The putative amidase domain-containing protein from Clostridium posed a problem of mixed chemistry. Its site, built largely of loops, set aromatic and aliphatic side chains among acidic groups, histidines and an arginine. A binder had to cover the greasy patches without leaving their polar neighbors unpartnered. All structures and binding effects described here were computed, and none was measured in a laboratory.

Target sequence: MRFLIVMNWTMQRQNIYLRKKAVDYAITYALTPNPQYRYFPLIDDNGGDCANFISQCLLAGGAPMKFSAEYPWWYNHNNTINVLDDTWSISWAVAHSLYYYLKVNQEKGSFGAKGLEVYNKNELDIGDLVFFEDNNNHIFHSAIITAFQNKDPLISHHTFNALNIPIKYSWKYYKIHFLKISL

Starting binder, a 72-residue miniprotein: MSSDLSASELKKKYREQQDKLREKVADLSDSDIKDAAEEVKDLFPPGVEIEDVTNFLLLLLADVREERRERR

The two are predicted to dock like this:
């Protein structure tokens, strides 16, 4: 009976963002990156691992990969244990592309994880995402909400690696975007 | 030739594309990546900004540099 219930729940959850699973993944790997994935260091303050980490969290929450010509989102281990053989779509690892992948899916009702921009912190829940924009209209950082303290969101992210910090202790930004995630 | 590629064929195509991009950036300095991004922008979906392609190539460059460091 328990096994059959889990199977039925899994089939129903194909369309439901599993917020606890995404957050449990984030908490596990925020300070200790998952060795099953590439970790992208900064090169002269460029690059970094933030979107790669957030994409892993979304995947853990049940987000399906999207292998398409328009707005792809995927990570491929290429059937090897050596992470240097891995390949990935631009939206998986670049924060600006991840942000627009989520927004486009929401706006079009397309297959894949969706991000609805919200403007009131009261609409946020654990597993929702935060994106930071610079003064050149470019999204440069992404984080996942893993907890709340007095109704204020706490975020976790990579590069730098952070677990359950207030937004103000993260990177400085020109604008902040809150995306409520669904599948 | 048909444009209907299976998931397996798409994965192979993307792997080959990324291998070629790794070769292209392997010996570049960080400052050269912007010009490289301009050259390869058409390989990316419509609407992808040049700054995003630049960041993608920087990730590949970081990957190549890490691989070389581990082989020493």
């Amino acid at each position: 009976m328990r096994f059959l219930i889990v199977m039925n729940w899994t089939m129903q959850r194909q369309n439901i963002y599993l917020r606890k699973k995404a957050v449990d993944y984030a908490i596990t790997y925020a300070l200790t990156p998952n060795p099953q994935y590439r970790y992208f260091p900064l090169i002269d303050d460029n690059g970094g691992d933030c979107a790669n980490f957030i994409s892993q969290c979304l995947l853990a929450g049940g987000a399906p990969m999207k292998f398409s010509a328009e707005y792809p989102w995927w990570y491929n281990h290429n059937n090897t244990i050596n992470v240097l053989d891995d390949t990935w779509s631009i939206s998986w690892a670049v924060a600006h592309s991840l942000y627009y992948y989520l927004k486009v899916n929401q706006e079009k009702g397309s297959f894949g994880a969706k991000g609805l921009e919200v403007y009131n912190k009261n609409e946020l829940d654990i597993g929702d995402l935060v994106f930071f924009e610079d003064n050149n209209n470019h999204i440069f950082h992404s984080a996942i909400i893993t907890a709340f303290q007095n109704k204020d969101p706490l975020i976790s992210h990579h590069t730098f690696n952070a677990l359950n910090i207030p937004i103000k202790y993260s990177w400085k930004y020109y604008k902040i975007h809150f995306l409520k995630i669904s599948l | 030739m048909s444009s209907d590629l299976s998931a397996s064929e798409l994965k192979k195509k993307y792997r080959e594309q990324q291998d070629k991009l790794r070769e292209k950036v392997a010996d570049l300095s960080d400052s050269d990546i912007k010009d490289a991004a301009e050259e390869v922008k058409d390989l990316f979906p419509p609407g992808v900004e040049i700054e995003d392609v630049t960041n993608f190539l920087l990730l590949l460059l970081a990957d190549v540099r890490e691989e070389r460091r581990e082989r020493r």

The binder's first helix lay along target Phe67, Trp74 and Thr87, while its third ran from target His138 past Trp88 to Arg38. Each variant was compared with the template, the best design up to that point.

## Variant 1: Positions 44, 49 and 56

F44M, E49T and F56A together gave a much lower predicted affinity. In the template, binder Phe44 and Phe56 both touched target Ile90, Phe56 also met Trp88, and binder Glu49 lay against target His96. The variant could not be placed reliably. Losing both aromatic rings plausibly stripped a hydrophobic patch, although no mutation was isolated.

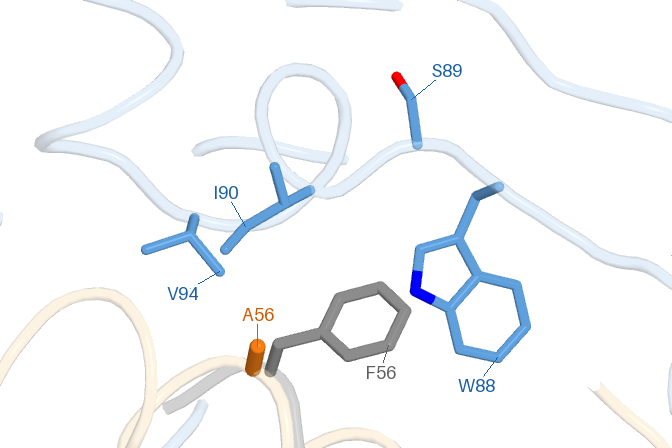
F56A laid onto the template's pose near target Trp88 and Ile90, with the old side chain gray, the new orange and target residues blue. Each close-up shows one of several predicted models, with close polar atoms joined by dashes; the text goes by what most predictions agree on, which may be fewer bonds.

## Variant 2: Positions 18, 49 and 51

Q18E, E49D and E51Y were predicted to be tolerated, with little net change. Binder Glu18 lost the hydrogen bond to the target's Trp88 backbone, and the shorter Asp49 only grazed target His96. Binder Tyr51 contacted target His96 and His138, giving up a hydrogen bond to His138 but removing a negative charge near Asp134. Gains and losses may have cancelled.

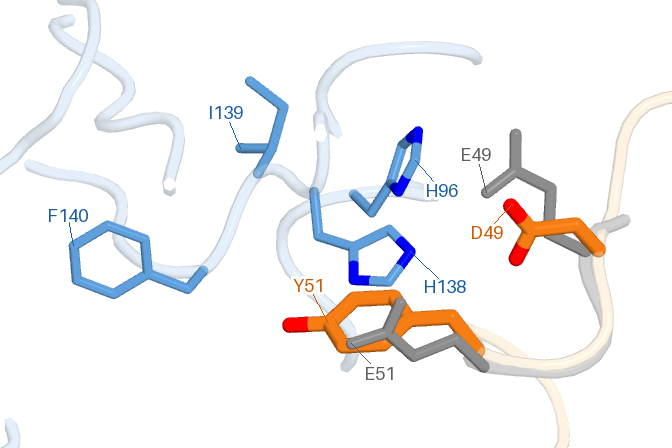
E51Y and E49D beside target His96 and His138.

## Variant 3: Positions 18 and 52

With Q18E and D52Q, the binder was far less likely to bind, by the model. Binder Asp52 had hydrogen-bonded to target Ser97 and His138, and no dependable pose remained. Since Q18E had been tolerated in variant 2, suspicion fell on the longer, neutral Gln52.

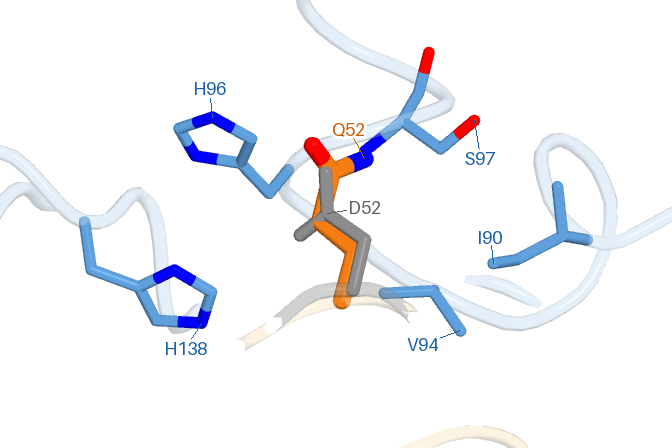
D52Q near target Val94, His96, Ser97 and His138.

## Variant 4: Positions 59, 62 and 63

L59M, A62V and D63E left predicted affinity essentially unchanged. Binder Met59 kept target Phe40 and Ala93 while exchanging Gly47 for Val94, Val62 still touched target Pro41 and Ile43, and Glu63 preserved the salt bridge to target Arg38. Each mutation conserved its side chain's character, which probably explained the tolerance.

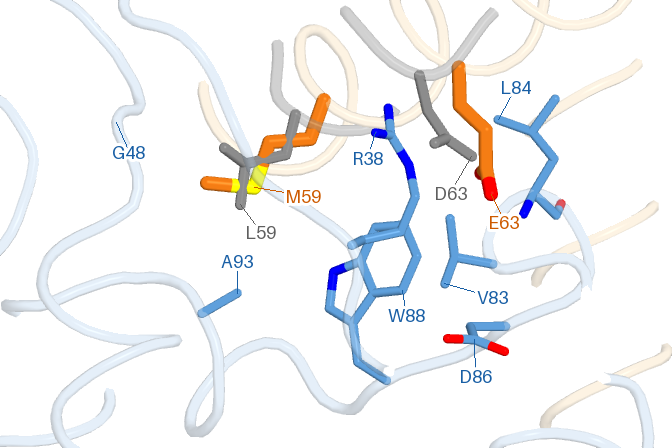
L59M and D63E among target Arg38, Leu84, Trp88 and Ala93.

## Variant 5: Positions 52 and 56

The combination of D52A and F56L was predicted to be severely damaging. Alanine could not supply binder Asp52's hydrogen bonds, and leucine offered target Trp88 and Ile90 no aromatic face. With the pose uncertain, either loss could have been responsible.

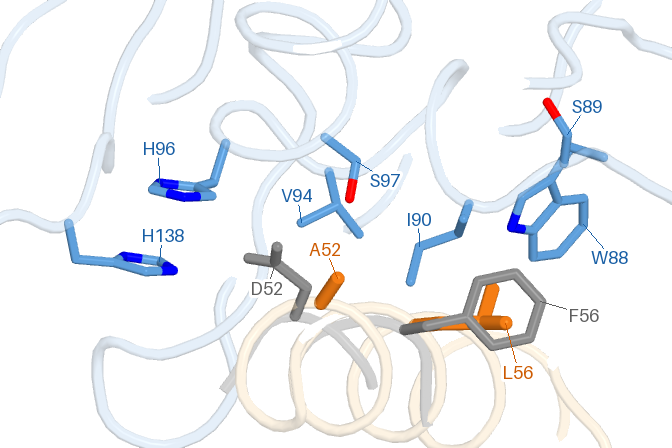
D52A and F56L laid onto the template's pose near target Trp88, Ile90, Ser97 and His138.

## Variant 6: Positions 18 and 56

Q18Y with F56I was expected to make a weaker binder. Binder Gln18's amide had hydrogen-bonded to the target's Trp88 backbone, while Phe56 covered that residue's side chain. A bulky tyrosine and a branched isoleucine may have fitted these roles poorly, but no trustworthy pose emerged to show it.

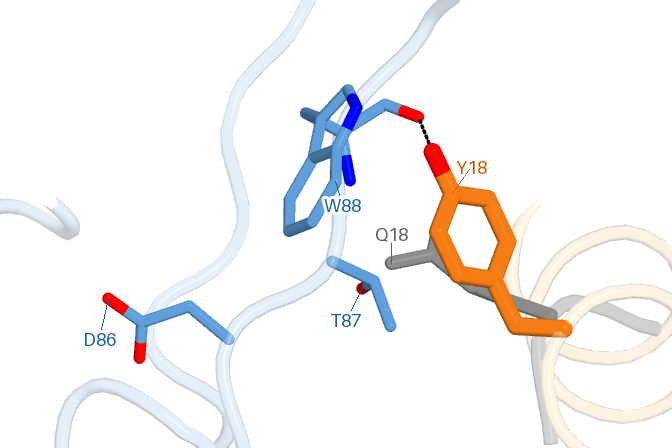
Q18Y beside target Asp86, Thr87 and Trp88.

## Variant 7: Positions 44, 59 and 60

Predicted affinity was lower after F44H, L59I and L60I, and the binder's placement was unresolved. Histidine brought polarity to a position that had faced target Ile90. The β-branched isoleucines, less suited to helices than leucine, may also have disturbed packing against target Phe40 and Trp88.

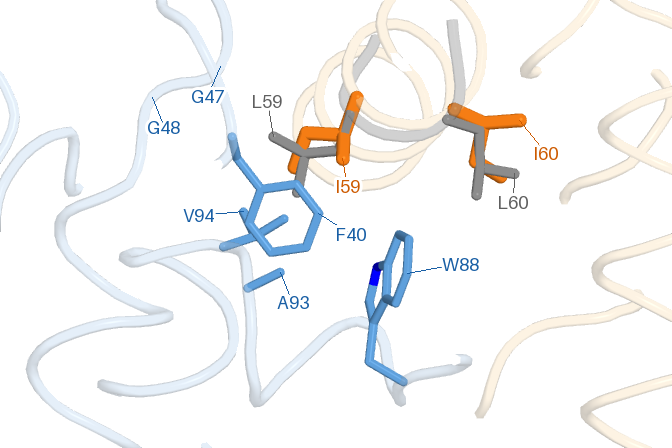
L59I and L60I near target Phe40, Trp88 and Ala93.

## Variant 8: Position 63

D63N was expected to give a far stronger binder and became the template. Binder Asp63 had formed a salt bridge with target Arg38. Asn63 hydrogen-bonded to that arginine instead, added a hydrogen bond to the target's Tyr39 backbone, and touched Phe40 in place of Trp88. An amide both donates and accepts hydrogen bonds and costs less to bury than a carboxylate, which probably suited this partly hydrophobic spot.

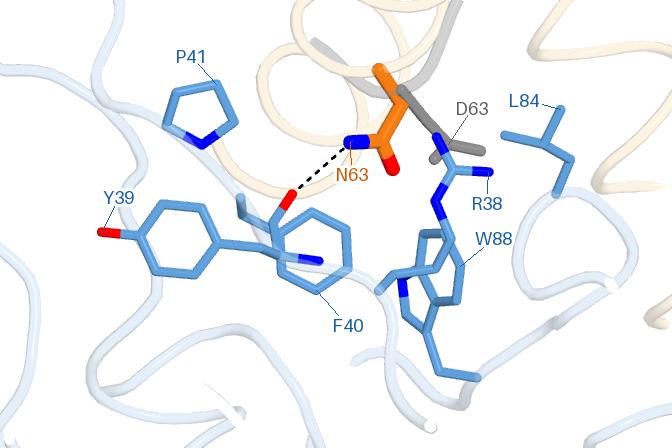
D63N with target Arg38, Tyr39 and Phe40.

## Variant 9: Position 60

L60F made the design less likely to bind, by the model. Binder Phe60 touched target Trp88 just as leucine had, and its neighbors even gained contacts. The contacts therefore did not explain the decline.

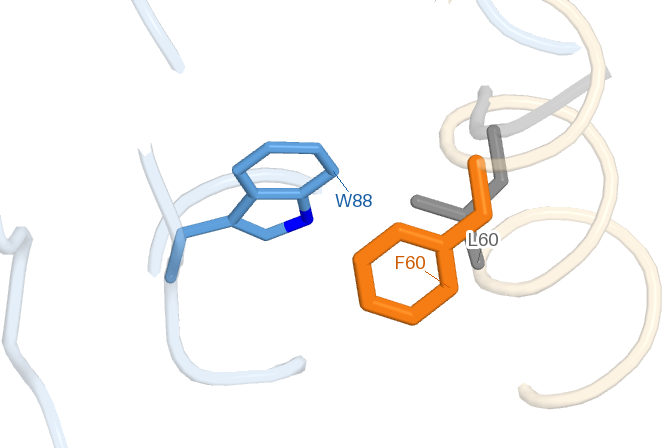
L60F against target Trp88.

## Variant 10: Position 29

S29D had no appreciable effect on predicted affinity. Neither serine nor aspartate in this binder loop made lasting contact with the target, so the added charge presumably faced solvent.

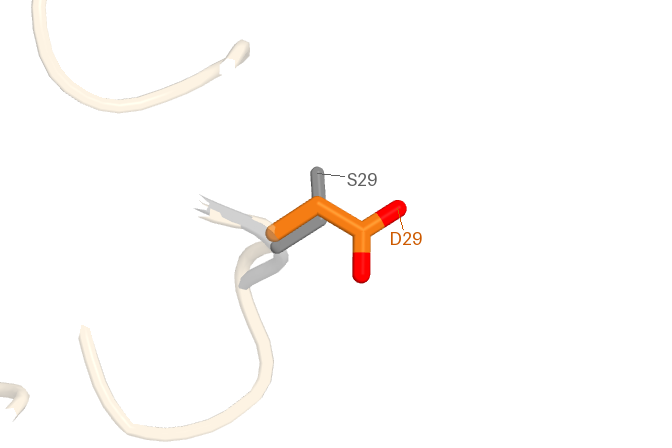
S29D, with no target residue close enough to be drawn.

## Variant 11: Positions 18 and 65

Q18R and R65N were predicted to be highly damaging, leaving no credible pose. Binder Arg65 had merely brushed target Ile43, whereas Gln18 had fitted against Thr87 and Trp88. The long, charged Arg18 was thus the likelier cause, though it was not tested alone.

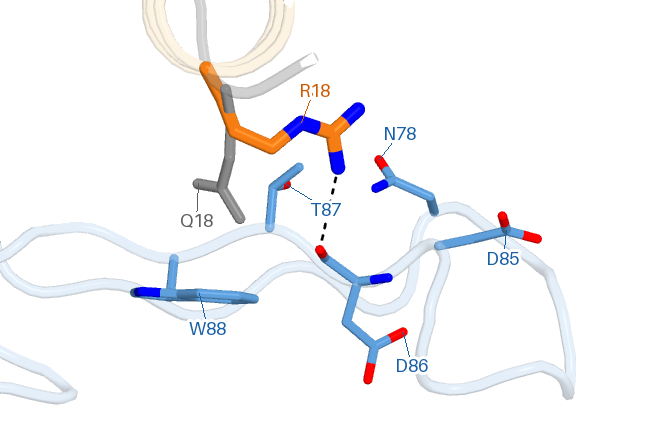
Q18R near target Asp86, Thr87 and Trp88.

## Variant 12: Positions 51 and 67

E51D and E67K yielded a higher predicted affinity, and both were carried forward. Binder Lys67 formed a salt bridge with target Asp85, replacing glutamate's bridge to Arg38. The shorter Asp51 gave up the hydrogen bond to target His138 but no longer sat close to the like charge of Asp134. Binder Arg22 and Asn63 also gained hydrogen bonds to the target's Leu84 backbone. Better charge matching at either position may have contributed.

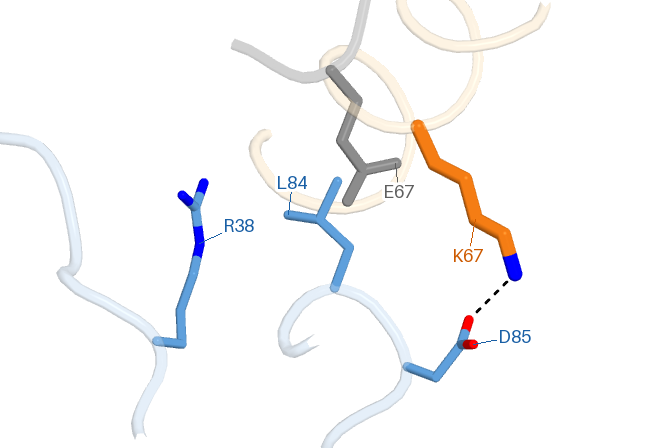
E67K near target Arg38, Leu84 and Asp85.

## Variant 13: Positions 10, 56 and 62

A much weaker binder was expected from L10Q, F56Y and A62L. Yet binder Gln10 added hydrogen bonds to the target backbone at Ser68 and Ala69, and Tyr56 added one at Trp88. Binder Leu62 shifted contact from target Pro41 to Ile43, and Arg22 lost its bond to target Leu84. These contacts did not account for so large a drop; burying polar groups against hydrophobic surfaces may have been costly.

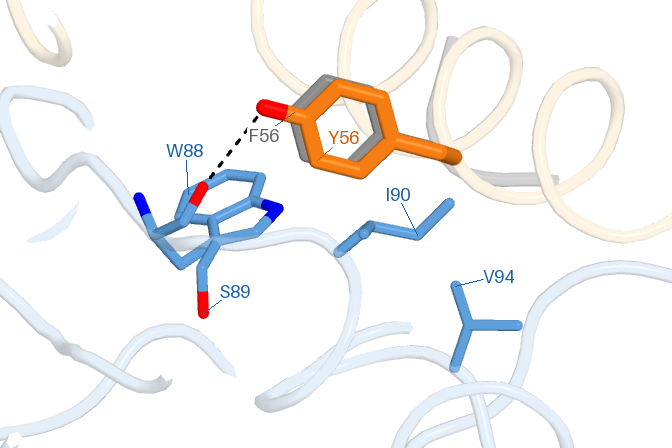
F56Y beside target Trp88, Ser89 and Ile90.

## Variant 14: Positions 30 and 52

D30Q with D52Q sharply lowered predicted affinity. Binder Gln30 removed a like charge near target Asp44, but the pose shifted, and Gln52 lost aspartate's contacts with target Val94, His96 and His138. As in variant 3, the result suggested that position 52 needed a short carboxylate.

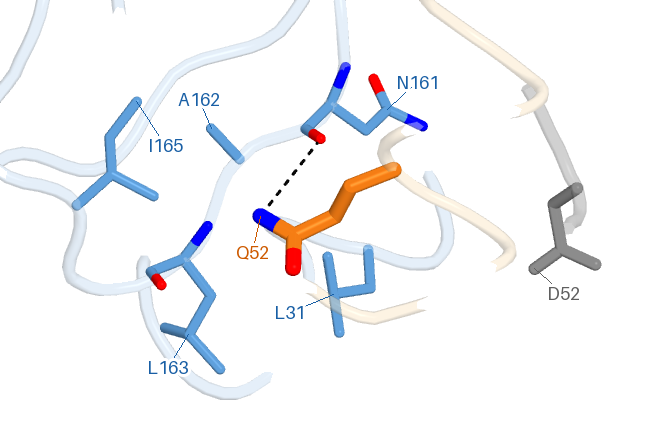
D52Q, with the old binder laid onto the new pose, near target Leu31, Asn161 and Leu163.

## Variant 15: Positions 15, 55 and 58

R15I, N55Q and L58F were predicted to be advantageous and were kept. Binder Ile15 rested against target Trp74 and Asn76, where arginine had touched Asn78. The longer Gln55 retained its contacts and added hydrogen bonds to target Asn46 and the Gly47 backbone. Binder Phe58 kept target Asn46 but lost Ile43. Greater reach at 55 and hydrophobic contact at 15 were plausible, unseparated contributors.

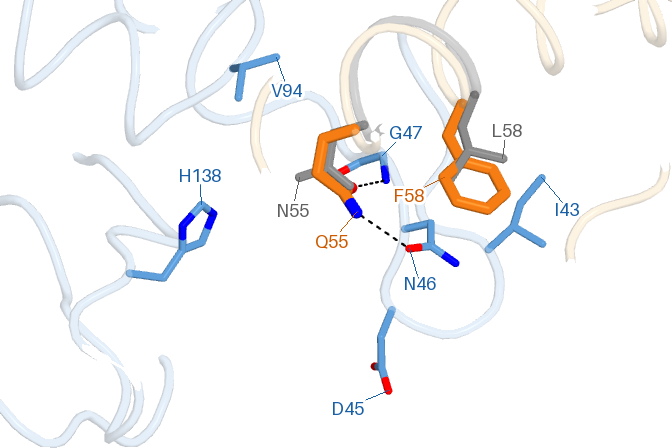
N55Q and L58F near target Ile43, Asn46, Gly47 and Val94.

## What the site favored

Variant 15 was the best design overall, predicted to bind far better than the start through a confidently modelled interface. It carried R15I, E51D, N55Q, L58F, D63N and E67K.

Final binder: MSSDLSASELKKKYIEQQDKLREKVADLSDSDIKDAAEEVKDLFPPGVEIDDVTQFLFLLLANVREKRRERR

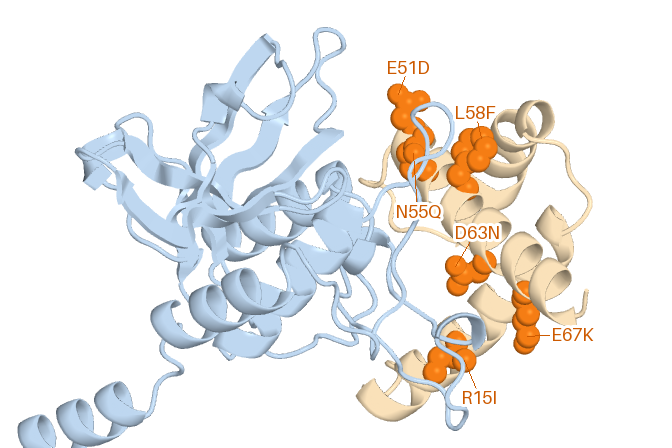
The final complex, with the target pale blue, the binder pale orange and side chains that differ from the start as orange spheres.

The predictions favored a hydrophobic center: binder Phe44, Phe56, Leu59 and Leu60 over target Ile90, Trp88 and Phe40. Around it they favored binder Asp52 at target His96 and Ser97, Gln18 at the target's Trp88 backbone and, most clearly, a neutral Asn63 at target Arg38. Binder Lys67 near target Asp85, Gln55 near Asn46 and Ile15 near Trp74 had support only in combination with other mutations.

The predictions disfavored phenylalanine at binder position 60 and, in combined variants, any tested replacement of Asp52, Phe56 or Phe44, or a bulky residue at 18. Extra hydrogen bonds alone did not guarantee a higher predicted affinity.